An antibody approaching this site on RsmD, a 16S rRNA methyltransferase from Aquificota, faced a mixed chemical problem. Aromatic and aliphatic side chains lay among loops rich in carboxylates and an arginine, so it had to cover greasy surface without leaving charges stranded away from water or a partner. All structures and outcomes here were computed, not measured.

The target sequence: MKVVGGKYRGRPIKSMPKREDTKLLRPTTERVKESVFSILNNYLEGTKFLDLFAGTGSIGIEALSRGAERVVFVESDRRFCKLIRENLQKLGIPKEKYEIICDDYTKALKKLSRRGEVFDFIYADPPYEKGYYTRVVNMVKNLGLLDRDGLLILEEPKKNPFIPEDEEWLVEKRNYGTTTVSFINFHPEEE

The starting antibody Fv: VH: QVQLQQSGPGLVKPSQTLSLTCAISGDSITSPRVGWNWIRQSPSRGLEWLGRISAFPGRRNDYALSVKSRITINPDTSKNQFSLQLNSVTPEDTAVYYCAREDRRLRHAFDIWGQGTLVTVSS VL: DIQMTQSPSSLSASVGDRVTITCRASQTVFFPLAWYQQKPGKAPKLLIYAINNLHSGVPSRFSGSGSGTDFTLTISSLQPEDFATYYCQQSNYRDTFGQGTKVEIK

Numbering runs sequentially along each chain. Antibody residues are marked heavy or light, and unmarked residues belong to the target. Each step edited the parent, meaning the best design up to then.

The first step changed heavy arginine 60 to asparagine, light serine 91 to phenylalanine and light tyrosine 93 to glycine. Judged against the parent, the predicted hold was far looser. In CDR-L3, light Ser91 had hydrogen-bonded to Arg148 and light Tyr93 had rested against His187, while heavy Arg60 only grazed the target. The variant could not be placed reliably, so lost hydrogen bonding and crowding by the new ring remained conjectures.

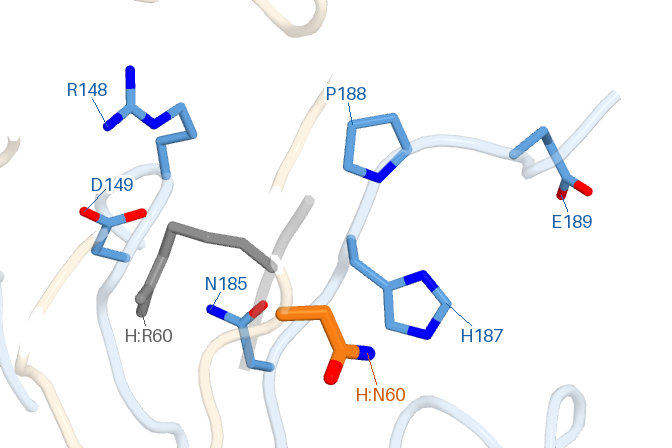
Heavy arginine 60 to asparagine, with the old side chain gray, the new one orange and target residues, including His187, Pro188 and Glu189, blue. Each close-up shows one of several predicted models, with close polar atoms joined by dashes; some don't hold up in repeat predictions, and the text doesn't count them.

Step two changed heavy proline 57 to leucine in CDR-H2. Versus the parent, it was predicted to bind better. Both residues lay against Tyr43, Phe121 and Leu151, so the longer, more flexible leucine probably fitted this hydrophobic patch more snugly. Elsewhere, heavy Arg104 and heavy Arg107 gained salt bridges. The variant became the parent.

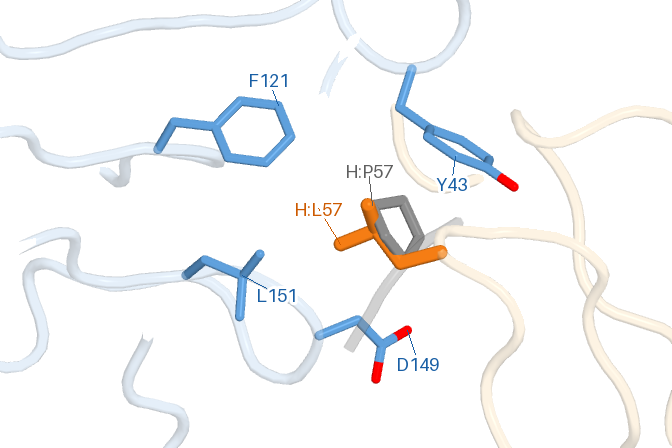
Heavy proline 57 to leucine beside Tyr43, Phe121 and Leu151.

Step three changed heavy phenylalanine 56 to aspartate, heavy arginine 59 to tyrosine and heavy histidine 108 to tryptophan. The variant showed greatly reduced binding in the prediction. Heavy Phe56 had covered Tyr43, Phe121 and Asp149, heavy Arg59 had touched Asp149, and heavy His108 had hydrogen-bonded to Asp147 and Arg148. No trustworthy pose emerged. Either a carboxylate on that greasy, acid-edged patch or a bulky indole in the polar network could have been costly.

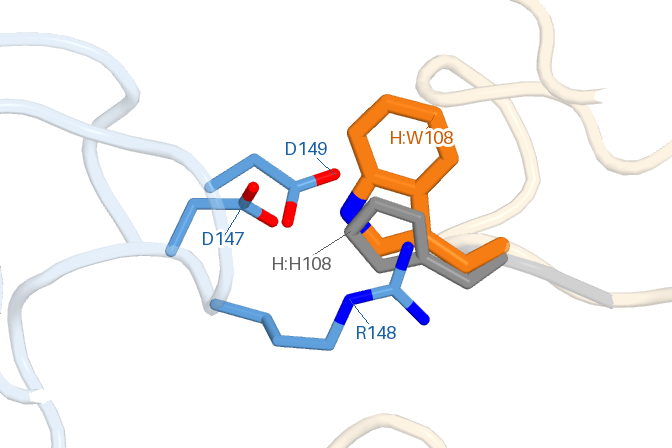
Heavy histidine 108 to tryptophan, laid onto the parent's pose near Asp147, Arg148 and Asp149.

Step four changed heavy phenylalanine 56 to tryptophan, light asparagine 92 to tyrosine and light arginine 94 to lysine. Together these were predicted to enhance affinity. Heavy Trp56 kept Tyr43 and Phe121, reached Thr47 and Asp120, and hydrogen-bonded to the Asp149 backbone, as an indole can and a phenyl cannot. Light Tyr92 settled against His187, where asparagine had only brushed Arg148, while light Lys94 lost the arginine's bridge to Glu190. The larger aromatic surface may have helped, though no edit was isolated. All were carried forward.

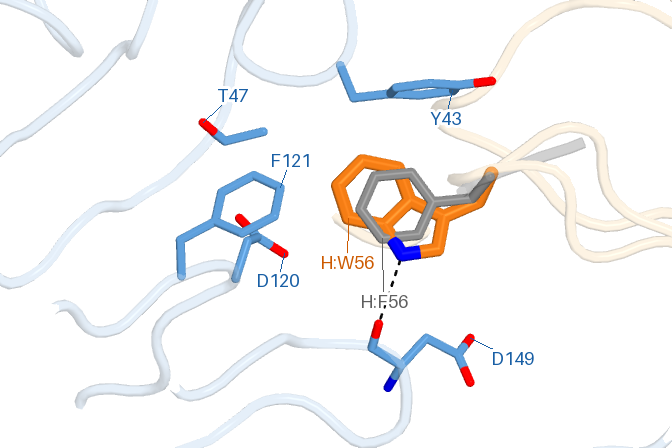
Heavy phenylalanine 56 to tryptophan among Tyr43, Thr47, Asp120, Phe121 and Asp149.

After step five, heavy serine 31 to asparagine and heavy glutamate 102 to aspartate, predicted affinity was level with the parent's. Heavy position 31 made no lasting contact either way. In CDR-H3, the shorter acid still bridged to Arg148, suggesting that length mattered little there. The parent stayed.

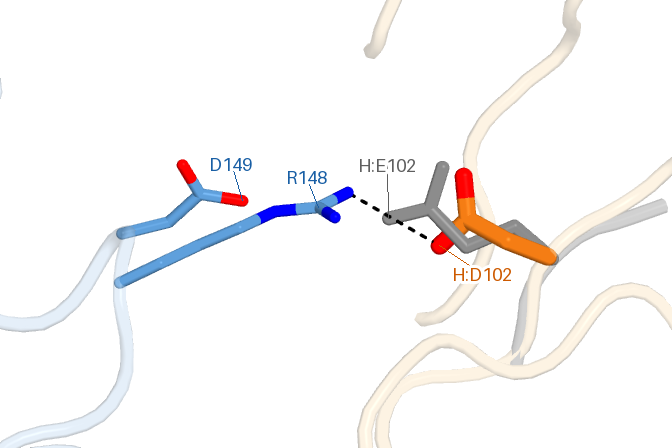
Heavy glutamate 102 to aspartate near Arg148 and Asp149.

Step six changed heavy tryptophan 56 to phenylalanine, heavy arginine 104 to glycine and light serine 91 to glutamate. The modelled hold was far looser than the parent's. Glycine gave up the salt bridges of heavy Arg104 to Asp120, Asp147 and Asp149. Light Glu91 lost the backbone hydrogen bond to Arg148, the smaller ring lost its bond to Asp149, and the pose shifted. Removing a cation from that acidic cluster was a plausible but unproven cause.

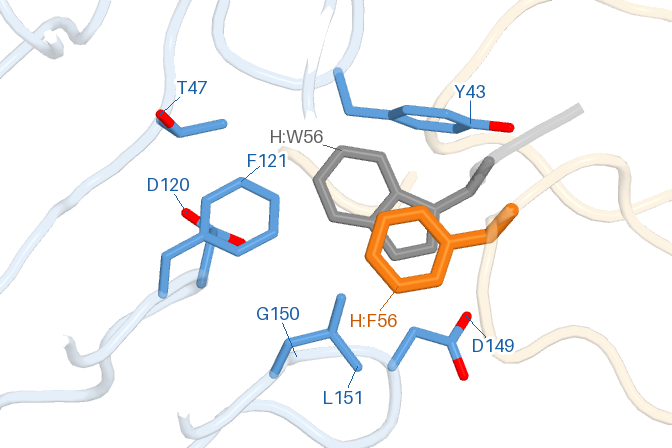
Heavy tryptophan 56 to phenylalanine beside Tyr43, Phe121 and Asp149.

Step seven changed heavy arginine 105 to lysine, and the variant was predicted to bind about as well as the parent. Either cation formed a salt bridge with Glu69. The edit was not kept.

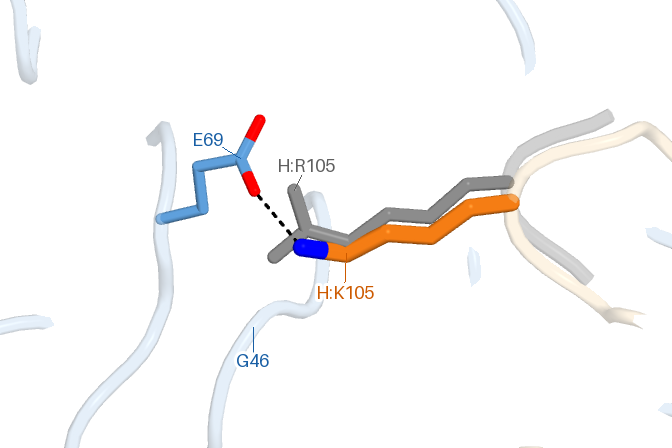
Heavy arginine 105 to lysine near Gly46 and Glu69.

Step eight changed heavy asparagine 61 to lysine, heavy glutamate 102 to proline and light tyrosine 93 to threonine. The variant showed reduced predicted binding. Proline gave up the bridge to Arg148, threonine scarcely reached His187, and lysine, like the asparagine, only skimmed the acidic tail. Heavy Trp56 also slipped off Thr47 and Asp120. Contacts were apparently lost without compensation.

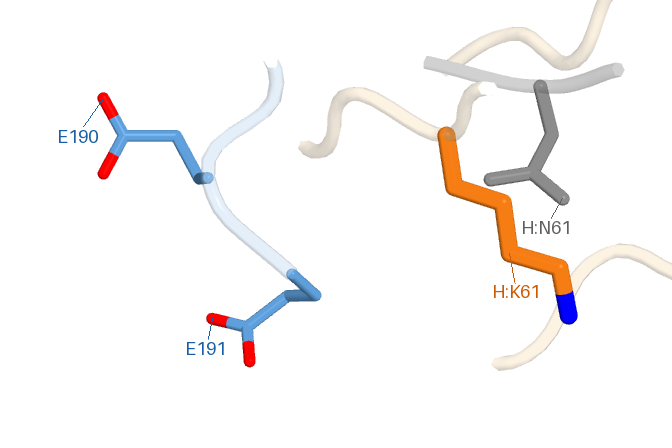
Heavy asparagine 61 to lysine near Glu190 and Glu191.

Step nine changed heavy arginine 33 to glutamine, heavy arginine 105 to glutamate and light phenylalanine 31 to asparagine. The combination was computed to be affinity-neutral. Heavy position 33 remained peripheral, and light Asn31 kept Val118 but lost Gly116. Heavy Glu105 replaced the Glu69 bridge with a like-charge encounter, so that bridge seemed to contribute little.

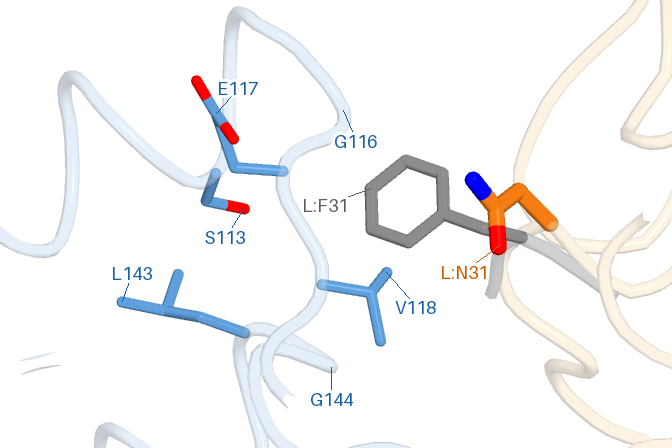
Light phenylalanine 31 to asparagine beside Gly116 and Val118.

After step ten, heavy arginine 59 to histidine, heavy arginine 105 to asparagine and light phenylalanine 31 to glutamate, expected affinity matched the parent's. The heavy edits removed bridges from position 59 to Asp149 and Glu189 and from position 105 to Glu69, while light Glu31 retained only Val118. Perhaps water competed well for these ion pairs, leaving them little net value.

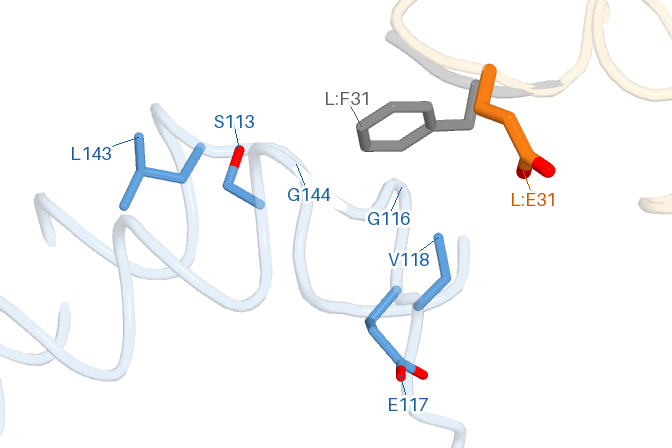
Light phenylalanine 31 to glutamate beside Gly116, Glu117 and Val118.

Step eleven changed heavy arginine 33 to serine and heavy arginine 59 to asparagine. The predicted hold was neither firmer nor looser. Neither new residue engaged the target, and the bridges of heavy Arg59 again appeared dispensable. The parent was still the design from step four.

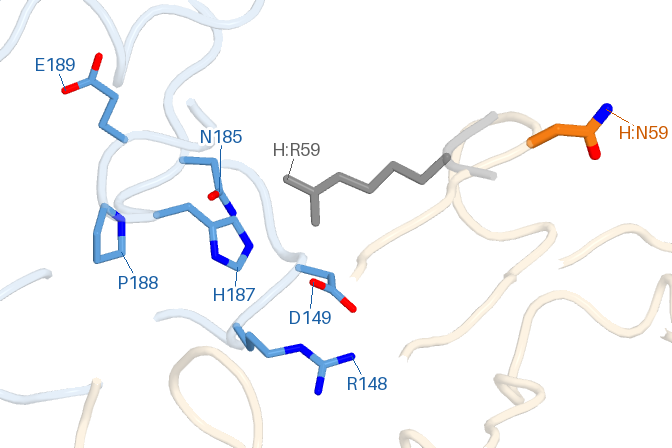
Heavy arginine 59 to asparagine near Asp149 and Glu189.

Step twelve changed heavy arginine 107 to leucine and light proline 32 to tyrosine. Versus the parent, the pair was predicted to bind better. Heavy Leu107 gave up a bridge to Asp147 but stayed against Val118, a natural partner for an aliphatic side chain. In CDR-L1, where proline had made no lasting contact, light Tyr32 lay along Arg148 and hydrogen-bonded to its backbone. Either edit could have supplied the gain, and both entered the new parent.

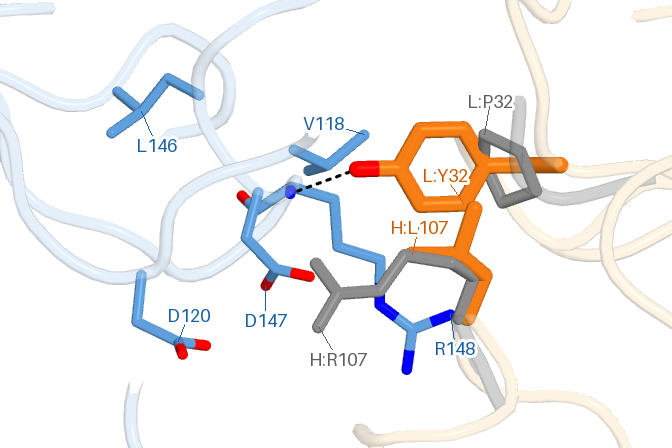
Heavy arginine 107 to leucine and light proline 32 to tyrosine near Val118, Asp147 and Arg148.

Step thirteen changed light phenylalanine 31 to tyrosine, and the variant showed essentially unchanged predicted binding. Tyrosine kept Gly116 and hydrogen-bonded to the Ser113 backbone but lost Val118, apparently an even trade. The parent stayed.

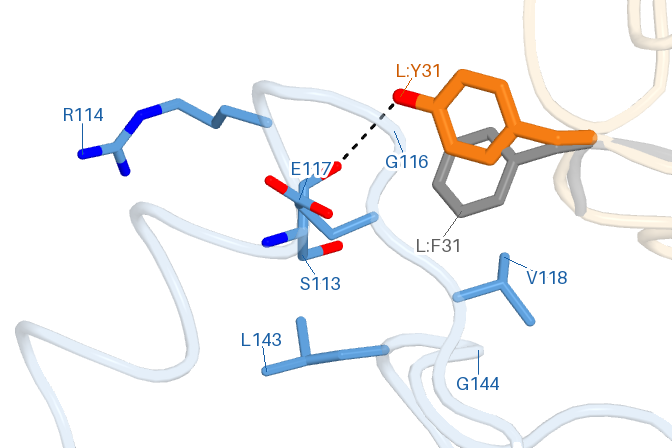
Light phenylalanine 31 to tyrosine beside Ser113, Gly116 and Val118.

Step fourteen changed heavy arginine 60 to lysine, light phenylalanine 31 to arginine and light tyrosine 93 to glutamate. The set was affinity-neutral in the model. Heavy Lys60 exchanged bridges to Asp149 and Glu189 for a backbone hydrogen bond to Glu189, while heavy Arg59 took up Asp149. Light Arg31 kept only Gly116. Light Glu93 still lay against His187, suggesting that this contact needed no ring.

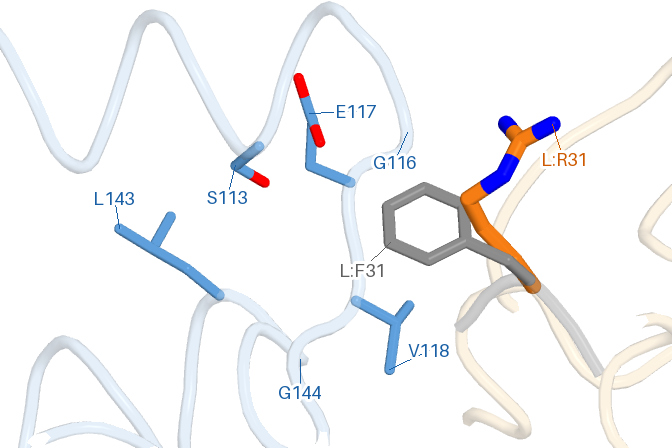
Light phenylalanine 31 to arginine near Ser113, Gly116 and Val118.

After step fifteen, heavy tryptophan 56 to phenylalanine, light phenylalanine 31 to arginine and light aspartate 95 to phenylalanine, predicted affinity stayed on a par with the parent's. Heavy Phe56 lost the Asp149 hydrogen bond but still covered Tyr43 and Phe121, and light Arg31 again kept only Gly116. Light Phe95 leaned on Arg148 in place of a salt bridge. Heavy Glu102 also lost its bridge to that arginine, while heavy Asp62 gained one. The tolerance of heavy Phe56 here suggested that step six had suffered mainly from its other edits.

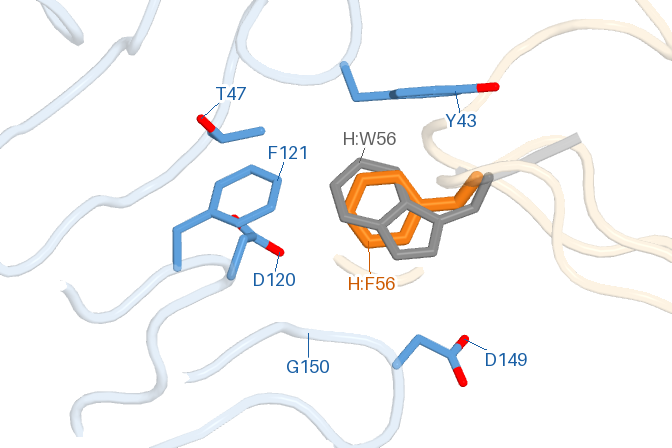
Heavy tryptophan 56 to phenylalanine among Tyr43, Thr47, Asp120, Phe121 and Asp149.

The best design overall came from step twelve. It carried heavy Trp56, Leu57 and Leu107 with light Tyr32, Tyr92 and Lys94, and was predicted to bind far better than the start, through a confidently modelled interface.

Its sequence: VH: QVQLQQSGPGLVKPSQTLSLTCAISGDSITSPRVGWNWIRQSPSRGLEWLGRISAWLGRRNDYALSVKSRITINPDTSKNQFSLQLNSVTPEDTAVYYCAREDRRLLHAFDIWGQGTLVTVSS VL: DIQMTQSPSSLSASVGDRVTITCRASQTVFFYLAWYQQKPGKAPKLLIYAINNLHSGVPSRFSGSGSGTDFTLTISSLQPEDFATYYCQQSYYKDTFGQGTKVEIK

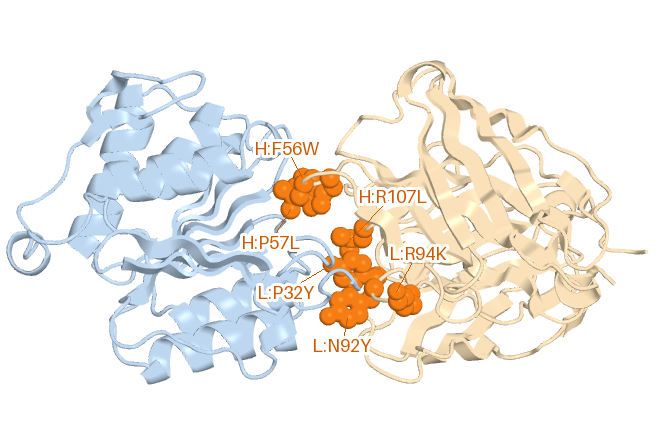
The final complex, with the target pale blue, the antibody pale orange and side chains differing from the start as orange spheres.

The predictions favored hydrophobic cover for Tyr43, Phe121 and Leu151, with an aromatic at heavy 56 and leucine at heavy 57, the only gain traced to a single edit. Around Asp147 and Arg148 they favored a polar network of heavy His108, light Ser91 and an acid at heavy 102, with heavy Arg104 facing the target's aspartates. Tyrosines at light 32 and 92, against Arg148 and His187, and leucine at heavy 107, against Val118, arrived in improved combinations. Heavy 33, 59 and 105 and light 31 tolerated varied chemistry.

The edits to avoid, although each was seen only in combination, were an acid at heavy 56, proline at heavy 102, glycine at heavy 104, tryptophan at heavy 108, larger residues at light 91 and small ones at light 93. Overall, the predictions favored close-fitting nonpolar and aromatic contacts around an intact polar core, and were largely indifferent to salt bridges outside it.